User: The target is an IS110 family transposase from Actinomycetes, possibly a single domain of it: PGGEIYLSFPGLGNRLAARIAGEIGDHIEQFNSPNALQCYAGTAPVTRRSGRSELVVARRLAHNRYLGAAVHQWAFCSLRRSRWARAFYDTKIANGKSHHSALRALANRWLEILWHCLTHTVRYDETVHIRNLHTQPAA

The starting design is a 72-residue minibinder: DDDEIEKMLEDIDEQIMYVYFLFISYDNALKDPDVDEDEIEEYLEWLMIAIDTLIEQILDFIKFLKKKKKNQ

Predicted structure:
Amino acid sequence: PGGEIYLSFPGLGNRLAARIAGEIGDHIEQFNSPNALQCYAGTAPVTRRSGRSELVVARRLAHNRYLGAAVHQWAFCSLRRSRWARAFYDTKIANGKSHHSALRALANRWLEILWHCLTHTVRYDETVHIRNLHTQPAA
Amino acid sequence: DDDEIEKMLEDIDEQIMYVYFLFISYDNALKDPDVDEDEIEEYLEWLMIAIDTLIEQILDFIKFLKKKKKNQ
């Protein structure tokens, strides 16, 4: 049932969707906001920390880093399948961001949209997403 | 069947492209003095995960082909 929502996203095929769903789990409500999911995945902007903080993050990020790796790959795959994703990425590159940073930012936006879709039990629709951009501030 | 073979090959091709992208990203990061060690380790980890995934996909494909041939 939740699988249909994952598979509705551009660049998110069966294998990658299963990886992401497995890391997020069955209960999206455990993430109270899109930012909570973004932090769990490691795609939100981060201040670099001490080695001990990195080690703790790395243990959770083995699970989060698996999710982070999967959503980074999702962002990469989406570039060929979503015009707004491509434009988002190209803008970041034009502004001097590295490929890694641009894809992380894109992955972060994909997770925001995914959180909304999972929370409200709706499939992704690129036309609706573009319309919503006009009613929400770009960040 | 033939549709599933095509889908599996398409998935493998996409995984190869991602592995190549990560390799180039890793190689570039090694040459950039502004990239820190943690970022380089992240690229390497992601590359290793992507390679492991590709191996699994290829093994699944071989298994599928063997099953299909056995059923002929």

How does it sit?

Model: Every structure and binding outcome here is predicted, not measured. On binder helix 1, Tyr18 hydrogen-bonds to target His72 and lies against Gln73 and Phe76, while binder Phe21 meets target Phe76, His99 and Leu103. On helix 2, Trp46 rests against target Ala69, His72 and His100, and Ile49 against target Tyr66. The binder's Glu14, Glu45 and Asp60 form salt bridges with target arginines.

User: What do Y18L and Q57Y do, one on each helix?

Model: Computed binding goes down sharply. Tyr18 engages target His72 and Gln57 touches target Arg15, but the mutant cannot be placed reliably, so its contacts are unknown. Losing tyrosine's ring and hydroxyl is a plausible cause, though neither mutation is isolated.

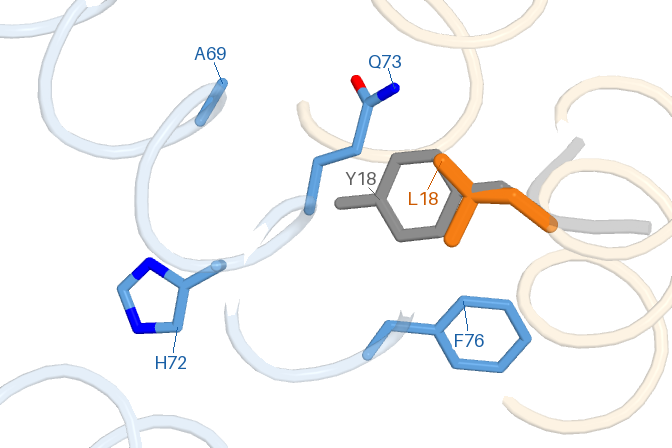
Y18L beside target His72, Gln73 and Phe76, with the old side chain gray, the new one orange and target residues blue. These views use one predicted model apiece and draw its polar contacts as dashes; a bond that most other predictions lack is treated as absent in the text.

User: And Q15E, Y18F and E42A?

Model: This design comes out far behind the start in the prediction, with no dependable docking. The original side chains hydrogen-bond to target Gln73, His72 and His100 respectively, so disturbing them together may cost too much polar anchoring.

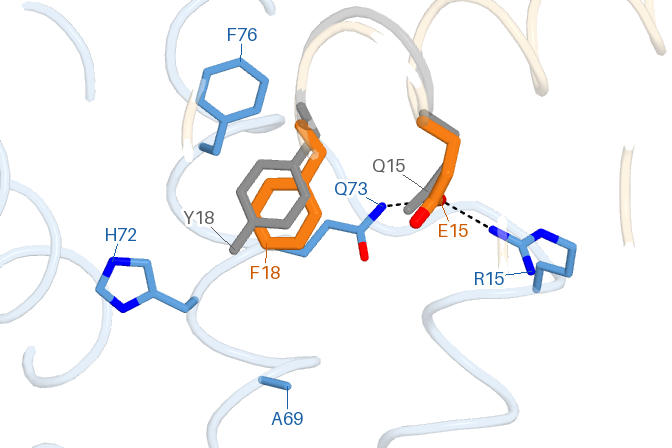
Y18F and Q15E near target Arg15, His72, Gln73 and Phe76.

User: What about W46Y on helix 2?

Model: Computed binding goes up, making this the best design so far. Tyrosine keeps tryptophan's contacts with target Ala69, His72 and His100 and adds Gly68, while binder Glu42 gains a salt bridge to target Arg104. The smaller ring may fit this helix surface more closely.

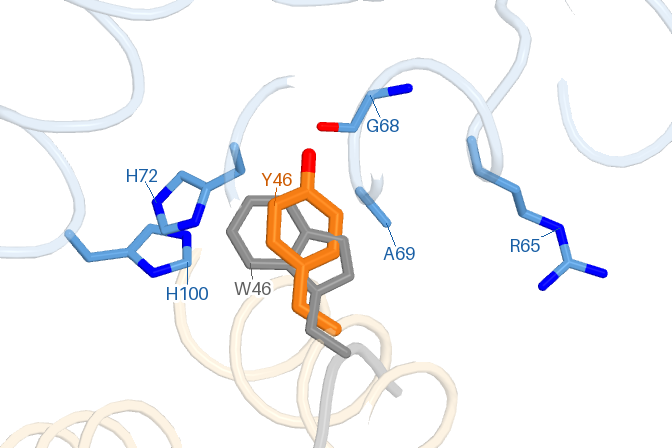
W46Y among target Gly68, Ala69, His72 and His100.

User: From there, Y46R with I49F?

Model: The pair falls far behind in the prediction. Tyr46 and Ile49 together cover target Ala69 and its neighbours, and no trustworthy arrangement emerges for their replacements. A positive charge near target Arg65, extra bulk beside target Tyr66, or both could be responsible.

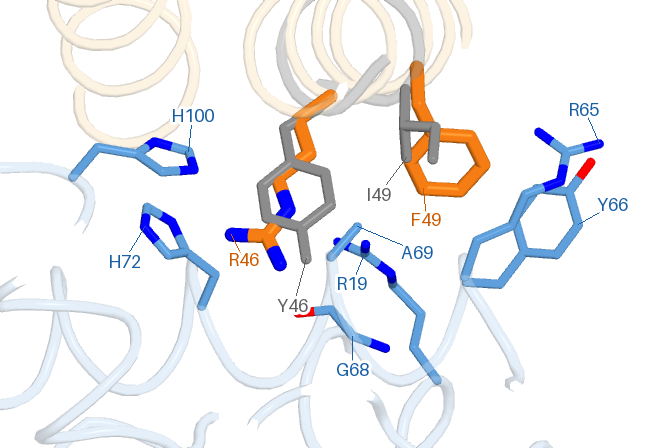
Y46R and I49F laid onto the earlier design's pose, near target Arg65, Tyr66, Ala69 and His72.

User: How do Q15V and I49K fare?

Model: Computed binding goes down steeply. Val15 cannot make glutamine's hydrogen bond and only grazes target Gln73. Lys49 still touches target Tyr66 and Ala69, but brings charge to a largely nonpolar patch. Either change could explain the drop, which comes despite a new salt bridge from binder Glu39 to target Arg104.

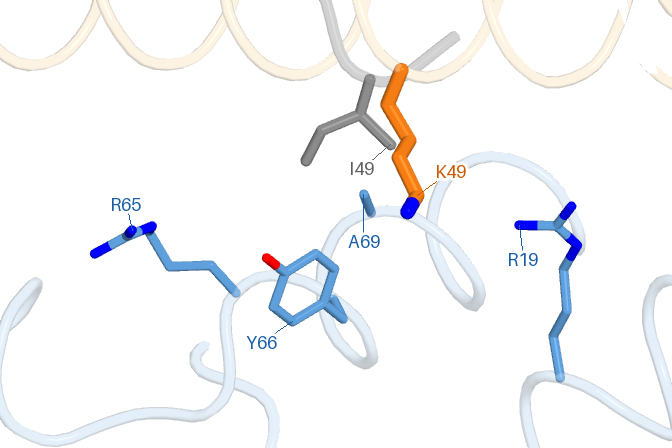
I49K beside target Arg65, Tyr66 and Ala69.

User: What if the mutations are Q15T and Q57F?

Model: The prediction is about level, so neither is kept. Threonine preserves the hydrogen bond to target Gln73, and phenylalanine takes over glutamine's contact with target Arg15. Elsewhere, gains and losses may cancel: for example, binder Glu10 pairs with target Arg81, while Tyr18 loses a hydrogen bond to the target's Gln73 backbone.

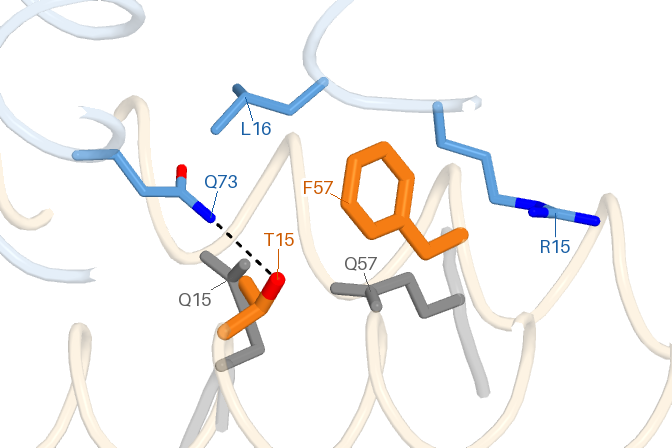
Q57F and Q15T with target Arg15, Leu16 and Gln73.

User: Y18I together with Q57G?

Model: That lands far behind in the prediction, without a reliable placement. Isoleucine cannot hydrogen-bond to target His72 as tyrosine does. Glycine has no side chain to offer target Arg15 and tends to weaken helices, so both mutations may contribute.

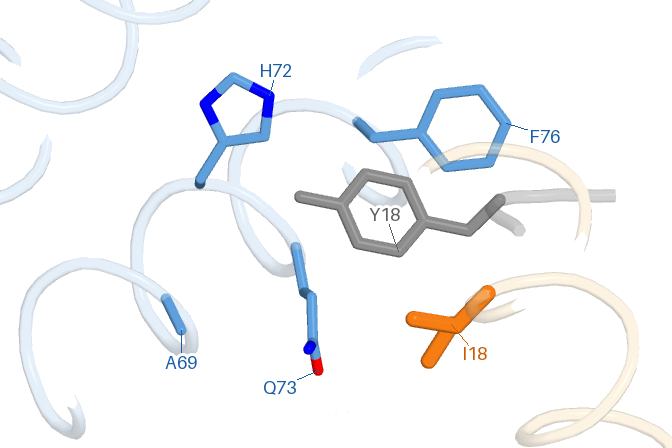
Y18I facing target His72, Gln73 and Phe76.

User: What happens with M8R on helix 1, plus Y43I and K67E on helix 2?

Model: This design comes out ahead in the prediction, and all three mutations join W46Y. Ile43 lies against target His100 just as tyrosine does, and binder Glu39 now touches that histidine and hydrogen-bonds to target Ser98. The smaller side chain may make room for this. Positions 8 and 67 have no lasting target contact before or after, but indirect effects remain possible.

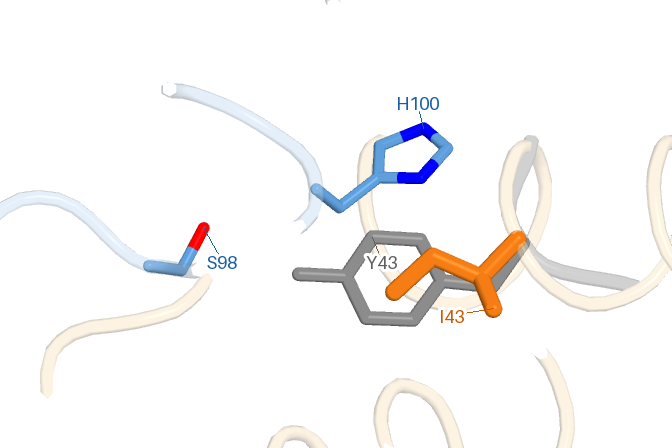
Y43I next to target Ser98 and His100.

User: And Y18H alone?

Model: Computed binding goes down a long way. Histidine still touches target Gln73 and Phe76, but loses contact with His72 and the hydrogen bond to the Gln73 backbone. Binder Met17 also slips away from target Phe76. This single change suggests that the site needs tyrosine's size and reach.

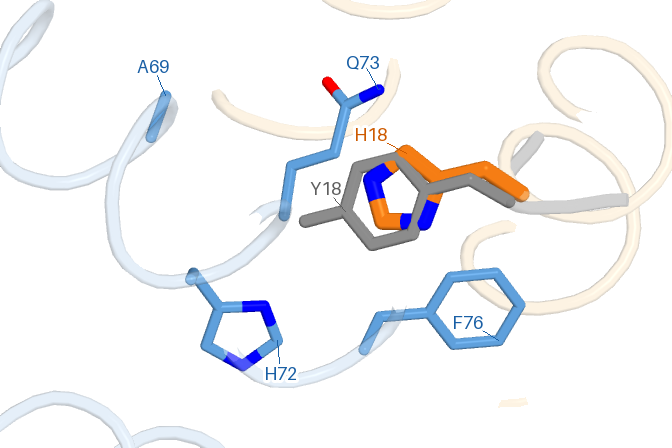
Y18H alongside target His72, Gln73 and Phe76.

User: What does D52E do?

Model: Computed binding is essentially unchanged, and Asp52 stays. Neither acid at this helix 2 position keeps contact with the target, so the extra length presumably has nothing to act on.

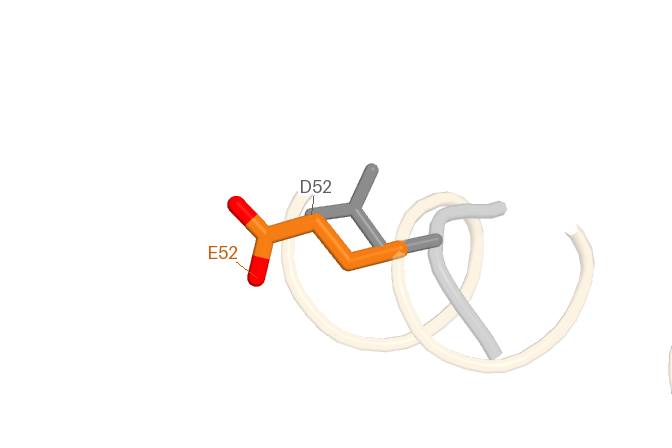
D52E, with no target residue close enough to draw.

User: How about T53F and D60E, along the same helix?

Model: They move ahead in the prediction and become part of the best design so far. Thr53 only brushes target Arg19, whereas Phe53 rests against it, and aromatic rings often pair well with arginine's flat, charged end. Glu60 retains aspartate's salt bridge to target Arg15. The new packing is a plausible explanation, but the longer acid could help too.

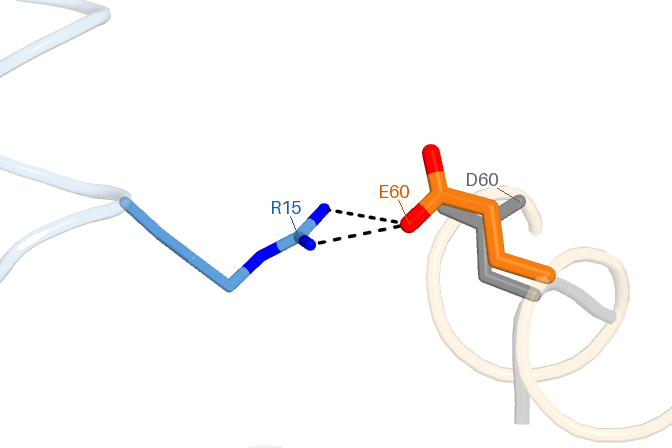
D60E beside target Arg15.

User: Back on helix 1, M17L with Y18F?

Model: Computed binding goes down, so the pair is dropped. Met17 only skims target Phe76 and Arg80, while Leu17 settles against Phe76. Phe18 touches target His72, Gln73 and Phe76 but lacks the hydroxyl for tyrosine's hydrogen bonds, which seems the likelier cost.

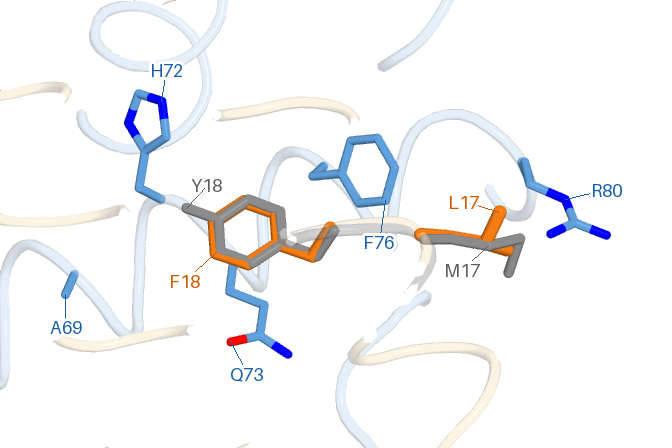
Y18F and M17L near target His72, Gln73, Phe76 and Arg80.

User: What comes of D11S and D38E?

Model: The prediction hardly moves, and neither is carried forward. On helix 1, serine gives up most of aspartate's contact with target Arg15. On helix 2, Glu38 forms a salt bridge with target Arg59, where Asp38 has no regular partner. These effects may offset each other, or both may be minor.

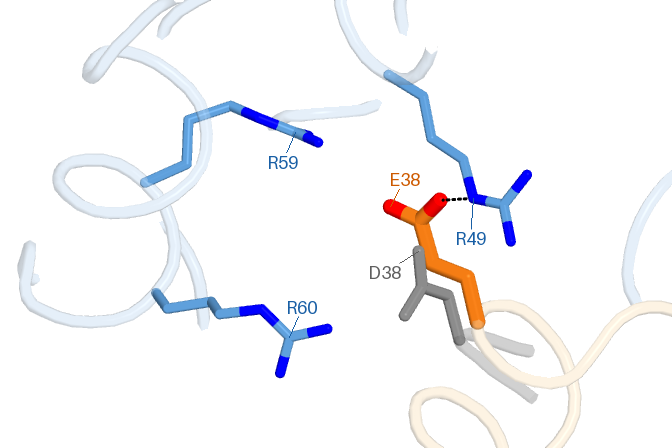
D38E with target Arg49, Arg59 and Arg60.

User: And D11E?

Model: Computed binding holds about steady, so Asp11 remains. Glutamate turns the contact with target Arg15 into a salt bridge, but binder Tyr18 loses its bond to the target's Gln73 backbone. Salt bridges open to water often add little, which may apply here.

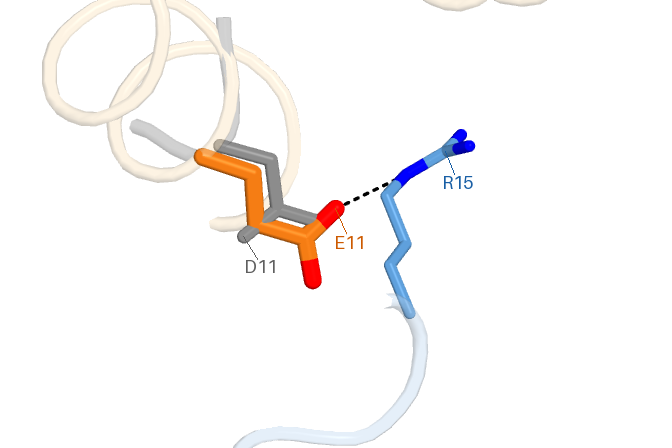
D11E next to target Arg15.

User: What does M17L do by itself?

Model: It roughly ties with the best design so far in the prediction and is not kept. Leucine sits against target Phe76 more fully than methionine, while Tyr18's backbone hydrogen bond again disappears. Since M17L alone is neutral, the decline when it accompanies Y18F points to the missing hydroxyl, probably its bond to target His72.

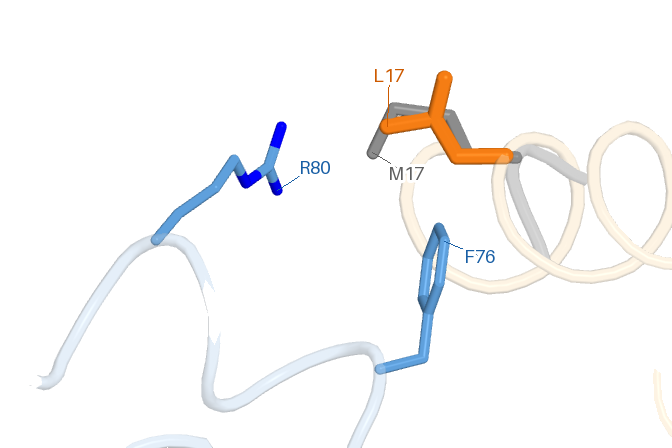
M17L beside target Phe76 and Arg80.

User: How does E39Q on helix 2 compare?

Model: Computed binding stays much the same, leaving Glu39 in place. Glutamine keeps the hydrogen bond to target Ser98 and the contact with His100, and adds a hydrogen bond to target Ser101. The negative charge therefore seems dispensable here.

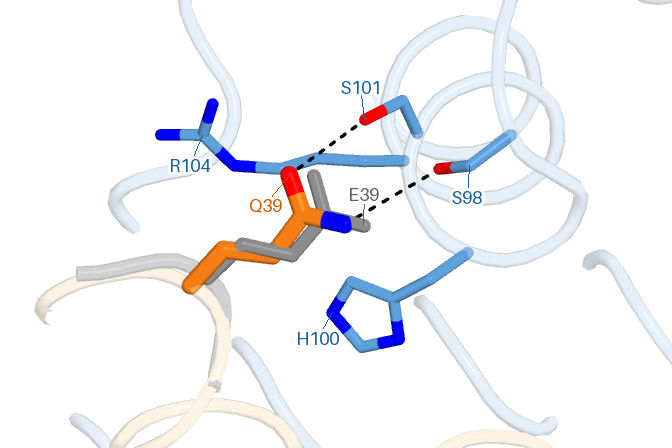
E39Q among target Ser98, His100, Ser101 and Arg104.

User: Which design is best overall?

Model: The one carrying M8R, Y43I, W46Y, T53F, D60E and K67E. It comes out far ahead of the start in the prediction, with a confidently modelled interface.

Its sequence is: DDDEIEKRLEDIDEQIMYVYFLFISYDNALKDPDVDEDEIEEILEYLMIAIDFLIEQILEFIKFLKEKKKNQ

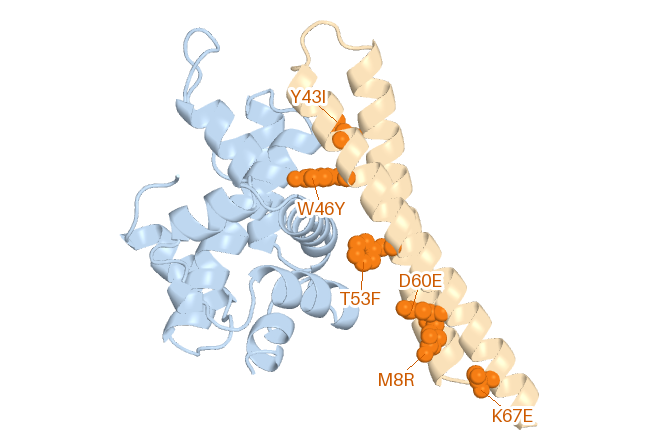
The whole final complex, with the target pale blue, the binder pale orange and side chains that differ from the start as orange spheres.

User: What does this target want from a binder?

Model: The predictions favor an aromatic centre over target Ala69, His72 and Phe76. Binder Tyr18 has the strongest support, apparently for both its ring and its hydrogen bond to target His72. At binder position 46, tyrosine is preferred to tryptophan. The binder's Phe21, Ile43 and Ile49 add nonpolar packing and Phe53 covers target Arg19, although none is tested alone.

Around that centre, the favored designs have a hydrogen-bonding side chain at 15 for target Gln73, another at 39 for target Ser98, and acids at 42, 45 and 60 facing target Arg104, Arg65 and Arg15. Extra salt bridges at the rim bring no clear predicted gain. The predictions argue against replacing Tyr18 and, less certainly because those mutations come in pairs, against positive charge at 46 or 49, phenylalanine at 49, valine at 15 and glycine at 57.